# Minibinder variants against a Knr4/Smi1-like domain

The target is a Knr4/Smi1-like domain-containing protein from Comamonas serinivorans.

Target sequence: MGMTVVDDVRRFLADFDARVGGPARVLWPHTACELDAAEAALGMRLPLSYRRFLGEFGGCWAGLDVYGLRNDDLLQSTSMVELTREFLDDGWPLPRPCCVFSIDGAGNPIYFDAVGQVCLFDHDLGQASLLAPDFDALMRDVLT

Starting binder: MAREAFEEASDALVEFAEFVGPSIRSAPPPTSDEELEREFEEFYARFVEETGSLASYEKLLKIFKRLWRNRRQ

Predicted structure:
């Protein structure tokens, strides 16, 4: 059915645009070069599926906020590099390295660990939890 | 758990667009930014009361403005 997560996201966004009566966002496709620079800044490789997402859409809302280096204005004017630095500087007990690419409704960071698992650190519980084994699995859950 | 709270917050934008869409499609457009924001405040308050949504006020306002922008075409 959906061949890739990018295909599923594209369909989801088209369906949303139909409900709101027209195109709803500005896309910021990322280049491989700027993503390589982001990896250097983060000290880790980014999951290939997340790189593909950013290559097609940039940072955008696709059922959840997915931050990149530049984002549609529905998202905050920040980057996943800046988000990661801010959470680490604020003392959140996240692994090093990690990449914070989203935030849940309570302000908790959603991040990739060094092996590409998707984790949430829940401030109320004081614990990290596994949300999905990878970005593709997370997006499939979100979009269904 | 964390997944459930996450999913609830993620669905709010779709829910809000469905919540306000019929009114926007049928109402006269607001005549000023102040009127638009006042109308948004009324929808936002009802939406939060009816759904218990945790969605960001600022994000919902942006959706509301986009719905009007798209209609004016």
């Amino acid at each position: 059915m959906g061949m890739t997560v990018v295909d599923d996201v594209r369909r989801f966004l088209a369906d949303f645009d139909a409900r709101v009566g027209g195109p709803a966002r500005v896309l910021w496709p990322h280049t491989a070069c700027e993503l390589d620079a982001a990896e250097a800044a983060l000290g880790m490789r980014l999951p290939l599926s997340y790189r593909r997402f950013l290559g097609e859409f940039g940072g955008c809302w696709a059922g959840l906020d997915v931050y990149g280096l530049r984002n549609d204005d529905l998202l905050q004017s920040t980057s996943m590099v800046e988000l990661t630095r801010e959470f680490l500087d604020d003392g959140w007990p996240l692994p090093r390295p990690c990449c914070v690419f989203s935030i849940d409704g309570a302000g908790n960071p959603i991040y990739f660990d060094a092996v590409g698992q998707v984790c949430l650190f829940d401030h109320d519980l004081g614990q990290a939890s596994l949300l999905a084994p990878d970005f593709d699995a997370l997006m499939r859950d979100v979009l269904t | 758990m964390a997944r459930e709270a996450f999913e609830e917050a993620s669905d709010a934008l779709v829910e809000f667009a469905e919540f306000v869409g019929p009114s926007i499609r049928s109402a006269p457009p607001p005549t000023s930014d102040e009127e638009l924001e006042r109308e948004f405040e009324e929808f936002y308050a009802r939406f939060v009361e009816e759904t218990g949504s945790l969605a960001s006020y600022e994000k919902l306002l942006k959706i509301f403005k986009r719905l009007w922008r798209n209609r004016r075409q």

All structures and binding outcomes here are predictions, with no experimental measurements behind them.

## The binder's helices 1 and 3

With Ala9→Val in helix 1 and Arg66→Gln in helix 3, predicted affinity stayed about level, and the starting binder remained the parent sequence. Position 9 made no steady contact either way. Gln66 still touched target Ala24 but lost arginine's salt bridges to target Asp72 and Asp73. A new hydrogen bond from binder Lys59 to the backbone of target Leu74 may have compensated.

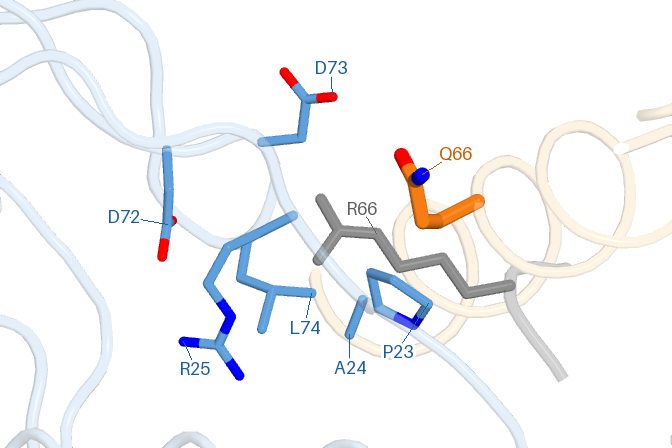
Arg66→Gln near target Ala24, Asp72 and Asp73, with the old side chain gray, the new one orange and target residues blue. Dashes in these pictures mark polar contacts in a single prediction; the discussion ignores those that don't recur across predictions.

Ser10→Thr, in helix 1, raised predicted affinity sharply. Serine had rested against target Gly63, whereas threonine met target Phe12 and Phe16. Its extra methyl group probably suited these aromatic rings. Binder Val14 also reached target Val20, although Arg66 lost some polar contacts. This variant became the parent sequence.

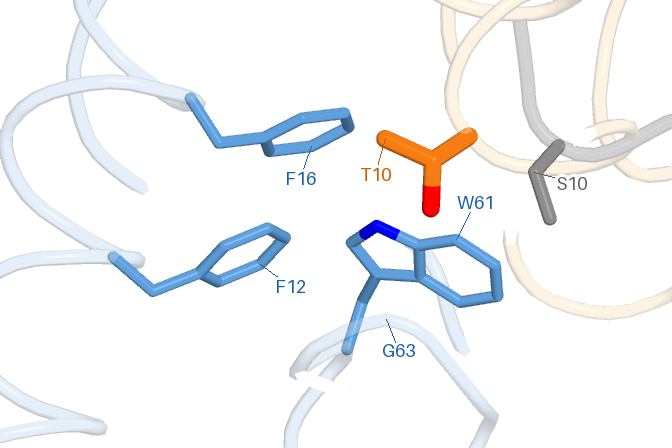
Ser10→Thr among target Phe12, Phe16, Trp61 and Gly63, with the old binder laid onto the new pose.

## Helix 3 and the target's Asp73–Gln76 loop

Ala2→Ile, Glu7→Gln, Lys62→Arg and Asn70→Ile together came out ahead in the prediction and were carried forward. In helix 1, Ile2 sat more fully against target Leu131, and Gln7 hydrogen-bonded to the backbone of target Thr144. In helix 3, Arg62 added hydrogen bonds to the backbone of target Asp73 and Leu75, a role suited to its many donor groups. Ile70 traded asparagine's backbone hydrogen bonds for contact with target Ala24. No single mutation could be credited.

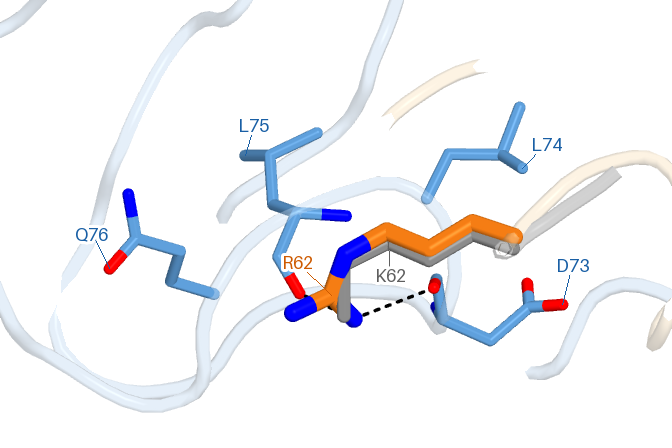
Lys62→Arg beside target Asp73, Leu74, Leu75 and Gln76.

Arg66→Gln, now made alone, was predicted to be deleterious and was not kept. Arginine had lain along target Ala24, Arg25 and Leu74 and formed a salt bridge with target Asp73; glutamine retained only Ala24. Those losses apparently outweighed any relief of repulsion from target Arg25. The earlier variant containing Gln66 had been neutral, so the surrounding sequence seemed to matter.

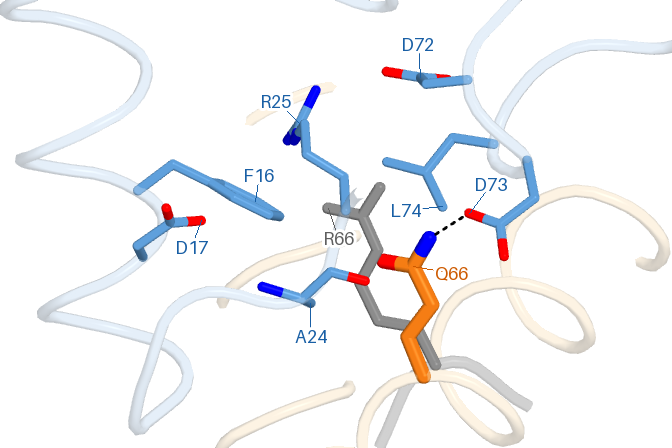
Arg66→Gln near target Ala24, Arg25, Asp73 and Leu74.

Pairing Arg62→Leu with Ile70→Gln left predicted affinity roughly unchanged, so the parent sequence stayed. Leu62 kept contact with target Leu74 but could not supply arginine's hydrogen bonds, while Gln70 gained one to the backbone of target Gly22. Losses and gains may have cancelled.

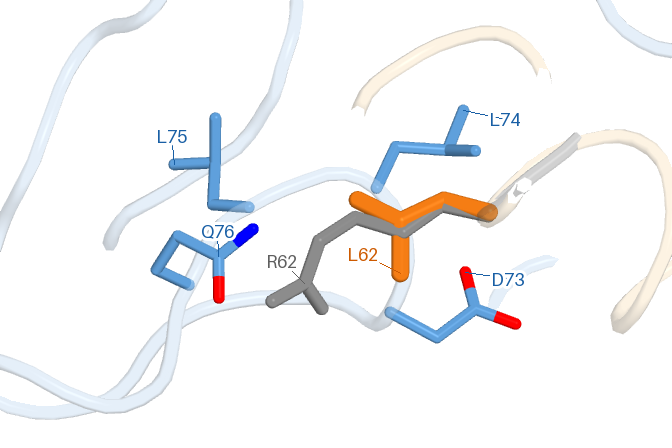
Arg62→Leu beside target Asp73, Leu74, Leu75 and Gln76.

Glu18→Gln in helix 1 and Arg66→Tyr were jointly predicted to stabilize the complex, and both were adopted. Gln18 hydrogen-bonded to the backbone of target Arg19, where glutamate had made no steady contact. Tyr66 gave up the salt bridge but lay against target Asp73 and Leu74. A broad, uncharged ring plausibly covered the leucine without repelling target Arg25, though this variant did not separate the two mutations.

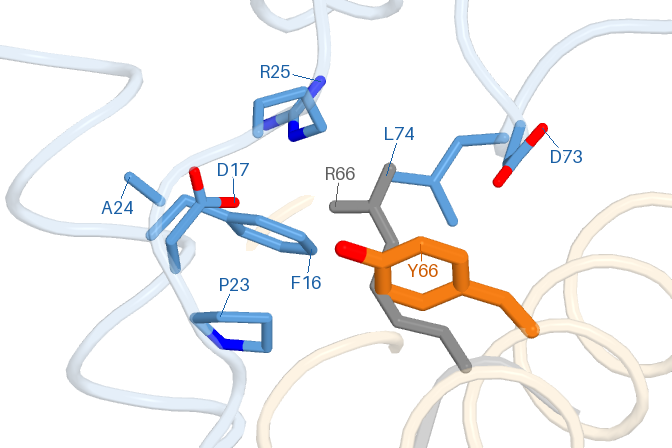
Arg66→Tyr near target Arg25, Asp73 and Leu74.

## Around target Phe16 and Val20

Predicted affinity fell with Ala17→Tyr in helix 1 and Arg71→Tyr in the binder's tail, and both were dropped. Alanine had touched target Val20; Tyr17 also reached target Phe16 and Ala24, while position 71 remained free. However, the binder shifted, pulling its Ile2 from target Leu131 and its Arg3 from target Asp141. The bulky ring may have gained local contact at the expense of the helix's other end.

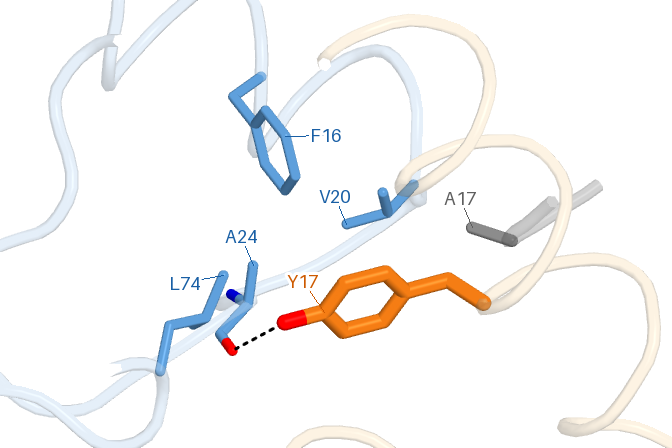
Ala17→Tyr among target Phe16, Val20 and Ala24.

The variant with Met1→Ser and Ile63→Leu had higher predicted affinity and became the parent sequence. Position 1 made no steady contact before or after. In helix 3, Ile63 had leaned on target Phe16, whereas Leu63 only grazed target Leu74, and binder Lys59 regained its hydrogen bond to that residue's backbone. The contacts did not clearly explain the gain, though leucine generally suits a helix better than isoleucine.

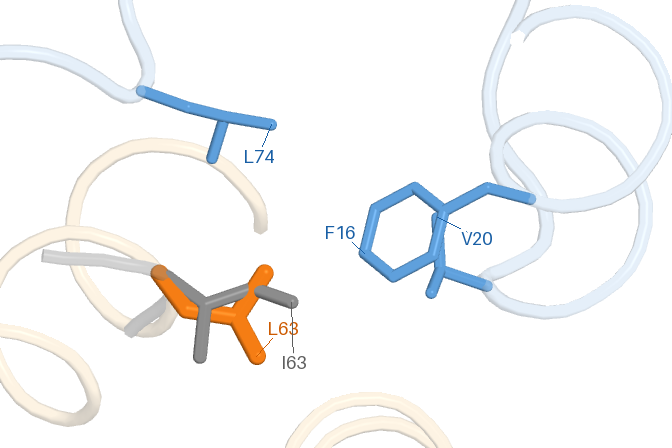
Ile63→Leu near target Phe16, Val20 and Leu74.

## Helix 3 and its neighbors

Thr51→Ser with Lys59→Leu was predicted to be neutral and was not retained. Position 51, in helix 2, stayed clear of the target. Leu59 only brushed target Trp61 and lost lysine's salt bridge to target Asp65 and hydrogen bond to target Leu74. Binder Arg62 took over both polar interactions, which may have cushioned the loss.

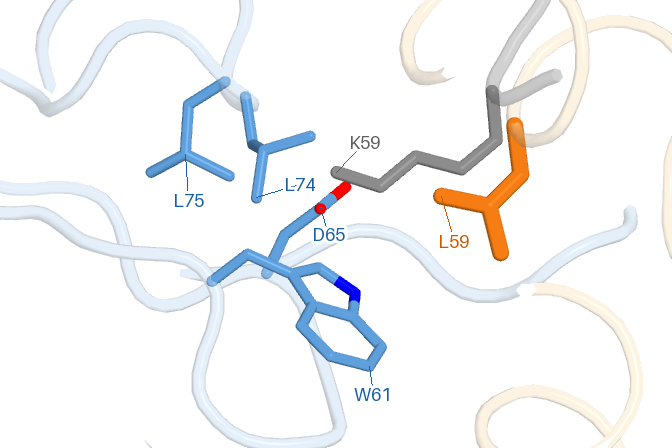
Lys59→Leu near target Trp61, Asp65 and Leu74.

Combining Ala17→Pro, Leu63→Phe, Tyr66→Trp and Arg72→Tyr sent predicted affinity steeply down, and the set was discarded. Ala17 had met target Val20, Leu63 and Tyr66 had bordered target Leu74, and Arg72 in the tail had been free. The variant could not be placed reliably on the target, so its contacts were unknown. Proline may have disrupted helix 1, or the larger rings may have crowded the interface.

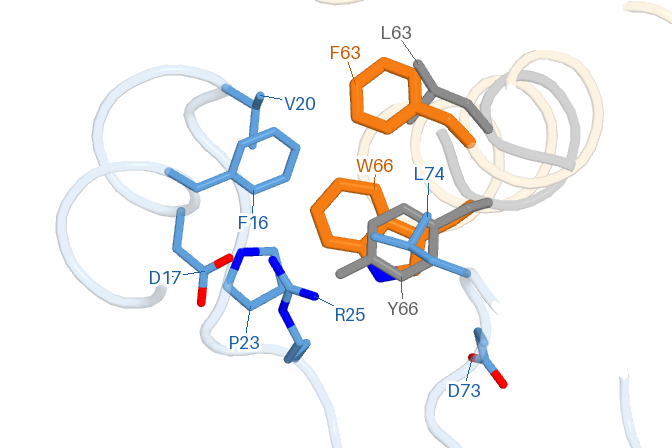
Tyr66→Trp and Leu63→Phe near target Phe16, Val20, Asp73 and Leu74.

Phe6→Met, Arg62→Tyr, Tyr66→Lys and Arg69→Tyr came out far behind in the prediction, leaving the parent sequence in place. In helix 1, Met6 kept phenylalanine's contacts with target Leu64 and Val142. Tyr62 lost target Leu75 and Gln76, Lys66 left target Asp73 and Leu74 for target Pro23, and Tyr69 lacked arginine's salt bridge to target Asp73. A looser hold on this loop was a plausible cause, but no mutation was isolated.

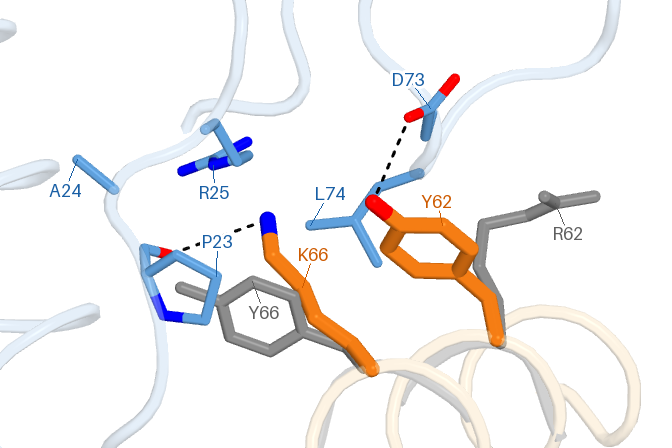
Tyr66→Lys and Arg62→Tyr near target Pro23, Asp73 and Leu74, with the old binder laid onto the new pose.

## Across the helical face and its edges

Val14→Ile made little difference to predicted affinity and was not kept. Both side chains reached from helix 1 to target Phe16 and Arg19, so the extra carbon seemed to be tolerated without finding a new partner.

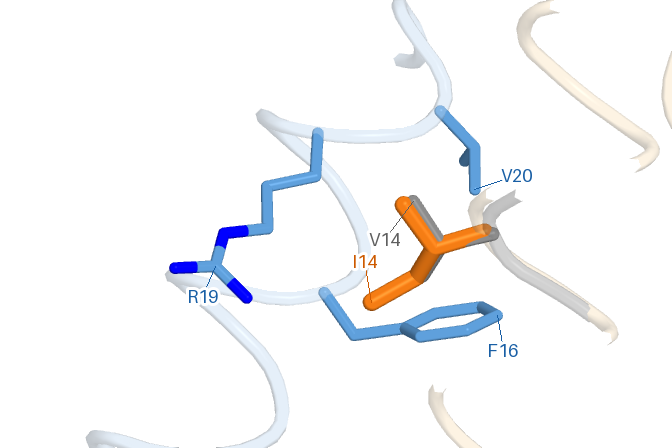
Val14→Ile beside target Phe16, Arg19 and Val20.

Phe43→His and Glu49→Arg were together predicted to be neutral, and the parent sequence stood. Both sites lay in helix 2 and made no steady target contact with either side chain, consistent with that result.

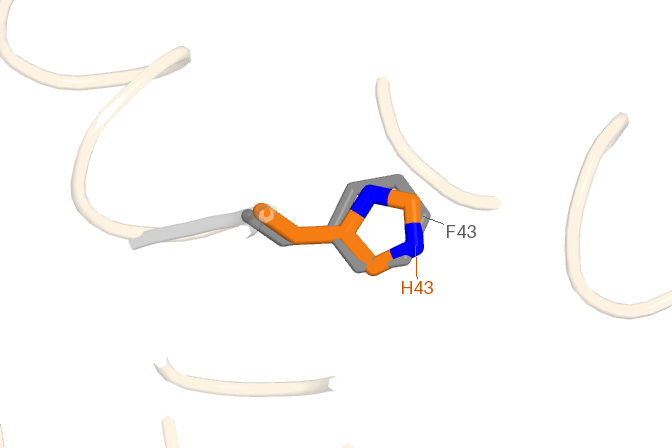
Phe43→His, with no target residue close enough to be drawn.

Tyr66→Met was predicted to destabilize the complex and was set aside. Methionine kept target Leu74 and reached target Ala24 and Arg25, but left target Asp73. With only this position changed, the result suggested that a rigid ring fitted the Asp73–Leu74 surface better than a flexible chain.

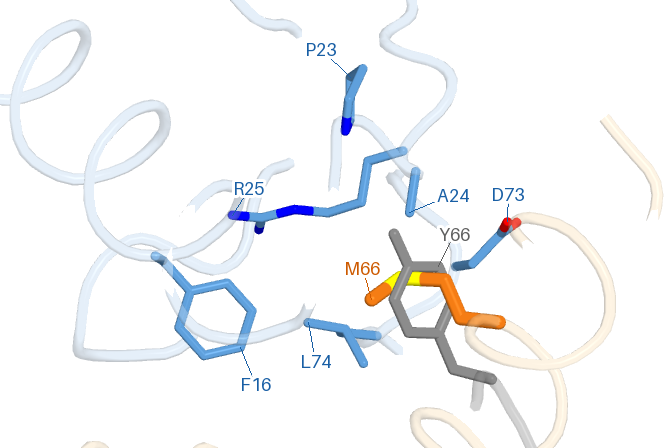
Tyr66→Met among target Ala24, Arg25, Asp73 and Leu74.

Predicted affinity was much lower with Leu13→Met, Ala17→Leu, Leu67→Val and Ile70→Phe, and none was carried forward. In helix 1, Met13 kept target Trp61 but lost target Phe16, which Leu17 now touched alongside target Val20. In helix 3, Val67 only skimmed target Val20, as leucine had, and Phe70 added target Gly22 to the existing Pro23 contact. These modest changes did not explain so large a drop, though a disturbed fit around target Phe16 was possible.

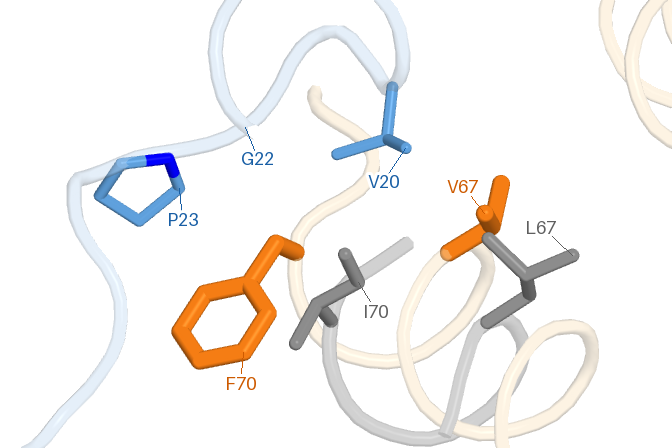
Ile70→Phe and Leu67→Val near target Val20, Gly22 and Pro23.

After Gly21→Arg in helix 1, predicted affinity held about steady, and glycine was retained. It had made no steady contact, and arginine only brushed target Arg19, Val20 and Gly21, probably too lightly to matter.

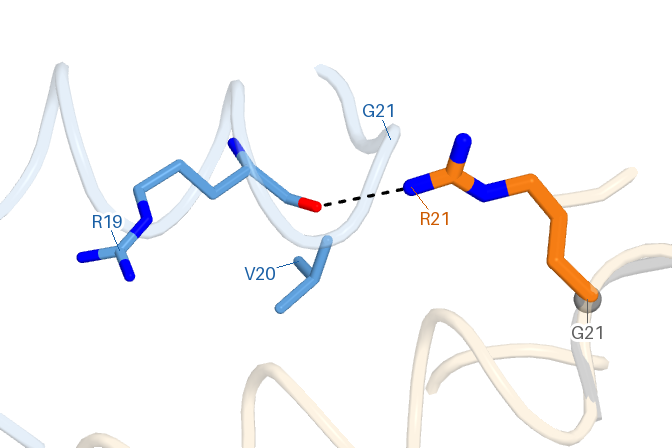
Binder Gly21→Arg near target Arg19, Val20 and Gly21.

Phe6→Leu with Lys59→Phe lowered predicted affinity, so neither was adopted. Leu6 still met target Leu64 and Val142, but with a smaller side chain. Phe59 kept target Trp61 and lost lysine's polar contacts, which binder Arg62 again took over. Since the variant with Leu59 had been neutral, losing lysine alone seemed an insufficient explanation. Reduced bulk at position 6 or an awkward ring at 59 could have been responsible.

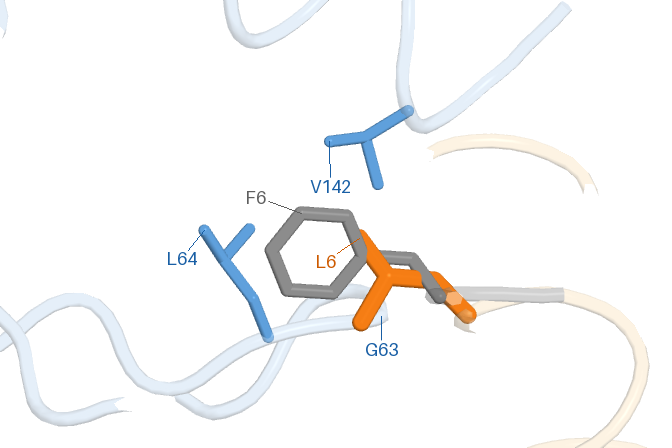
Phe6→Leu beside target Gly63, Leu64 and Val142.

Leu13→Ile and Arg72→Trp came out behind in the prediction and were not kept. Ile13 touched target Phe16 and Trp61 just as leucine had, and position 72 stayed free, so the contacts offered no explanation. Isoleucine's branching near the backbone may have fitted less well.

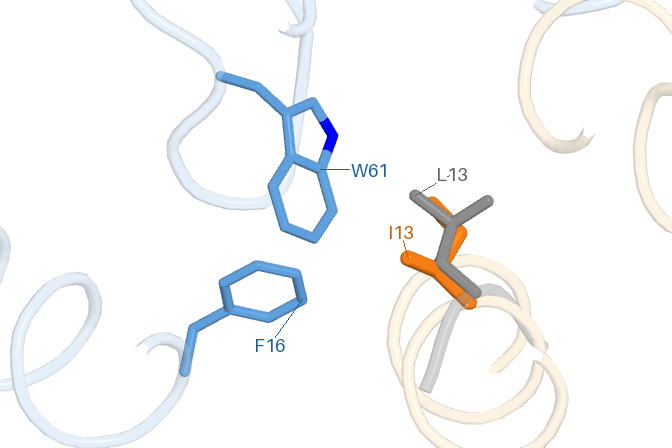
Leu13→Ile beside target Phe16 and Trp61.

## The complex and the target's preferences

The best design was the variant that introduced Met1→Ser and Ile63→Leu. It also carried Ala2→Ile, Glu7→Gln, Ser10→Thr, Glu18→Gln, Lys62→Arg, Arg66→Tyr and Asn70→Ile. Its predicted affinity was far higher than the starting binder's, and its interface was modelled with confidence.

Final binder: SIREAFQEATDALVEFAQFVGPSIRSAPPPTSDEELEREFEEFYARFVEETGSLASYEKLLRLFKYLWRIRRQ

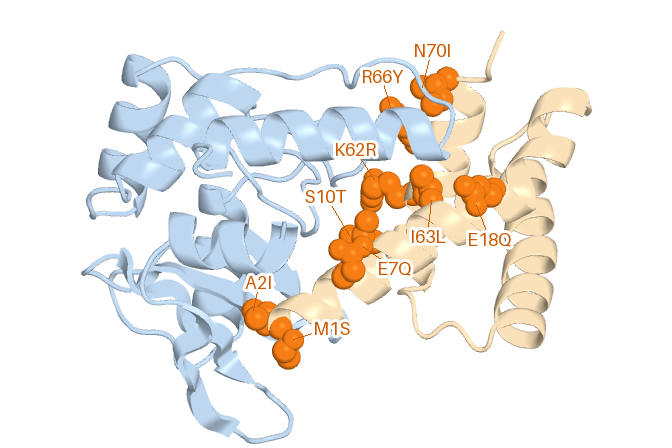
The whole final complex, with the target pale blue, the binder pale orange and side chains that differ from the start as orange spheres.

The predictions favored a closely fitted, largely nonpolar face on helix 1. The clearest preference was threonine over serine at binder position 10, against target Phe12 and Phe16. Around it, binder Phe6 covered target Leu64 and Val142, Leu13 met target Phe16 and Trp61, position 14 accepted valine or isoleucine, and a small Ala17 faced target Val20.

On helix 3, the predictions favored tyrosine at position 66 against target Asp73 and Leu74. Binder Lys59 and Arg69 supplied positive charges for target Asp65 and Asp73, and Arg62 lay along target Leu74 to Gln76, although variants with leucine at 59 or 62 were tolerated.

The predictions argued against glutamine or methionine at position 66. Variants that replaced Phe6, Leu13 or Ala17 all had lower predicted affinity, but each carried other mutations, so those cautions were less certain. Changes to helix 2 brought no predicted gain, and reaching more target residues did not by itself make a design better.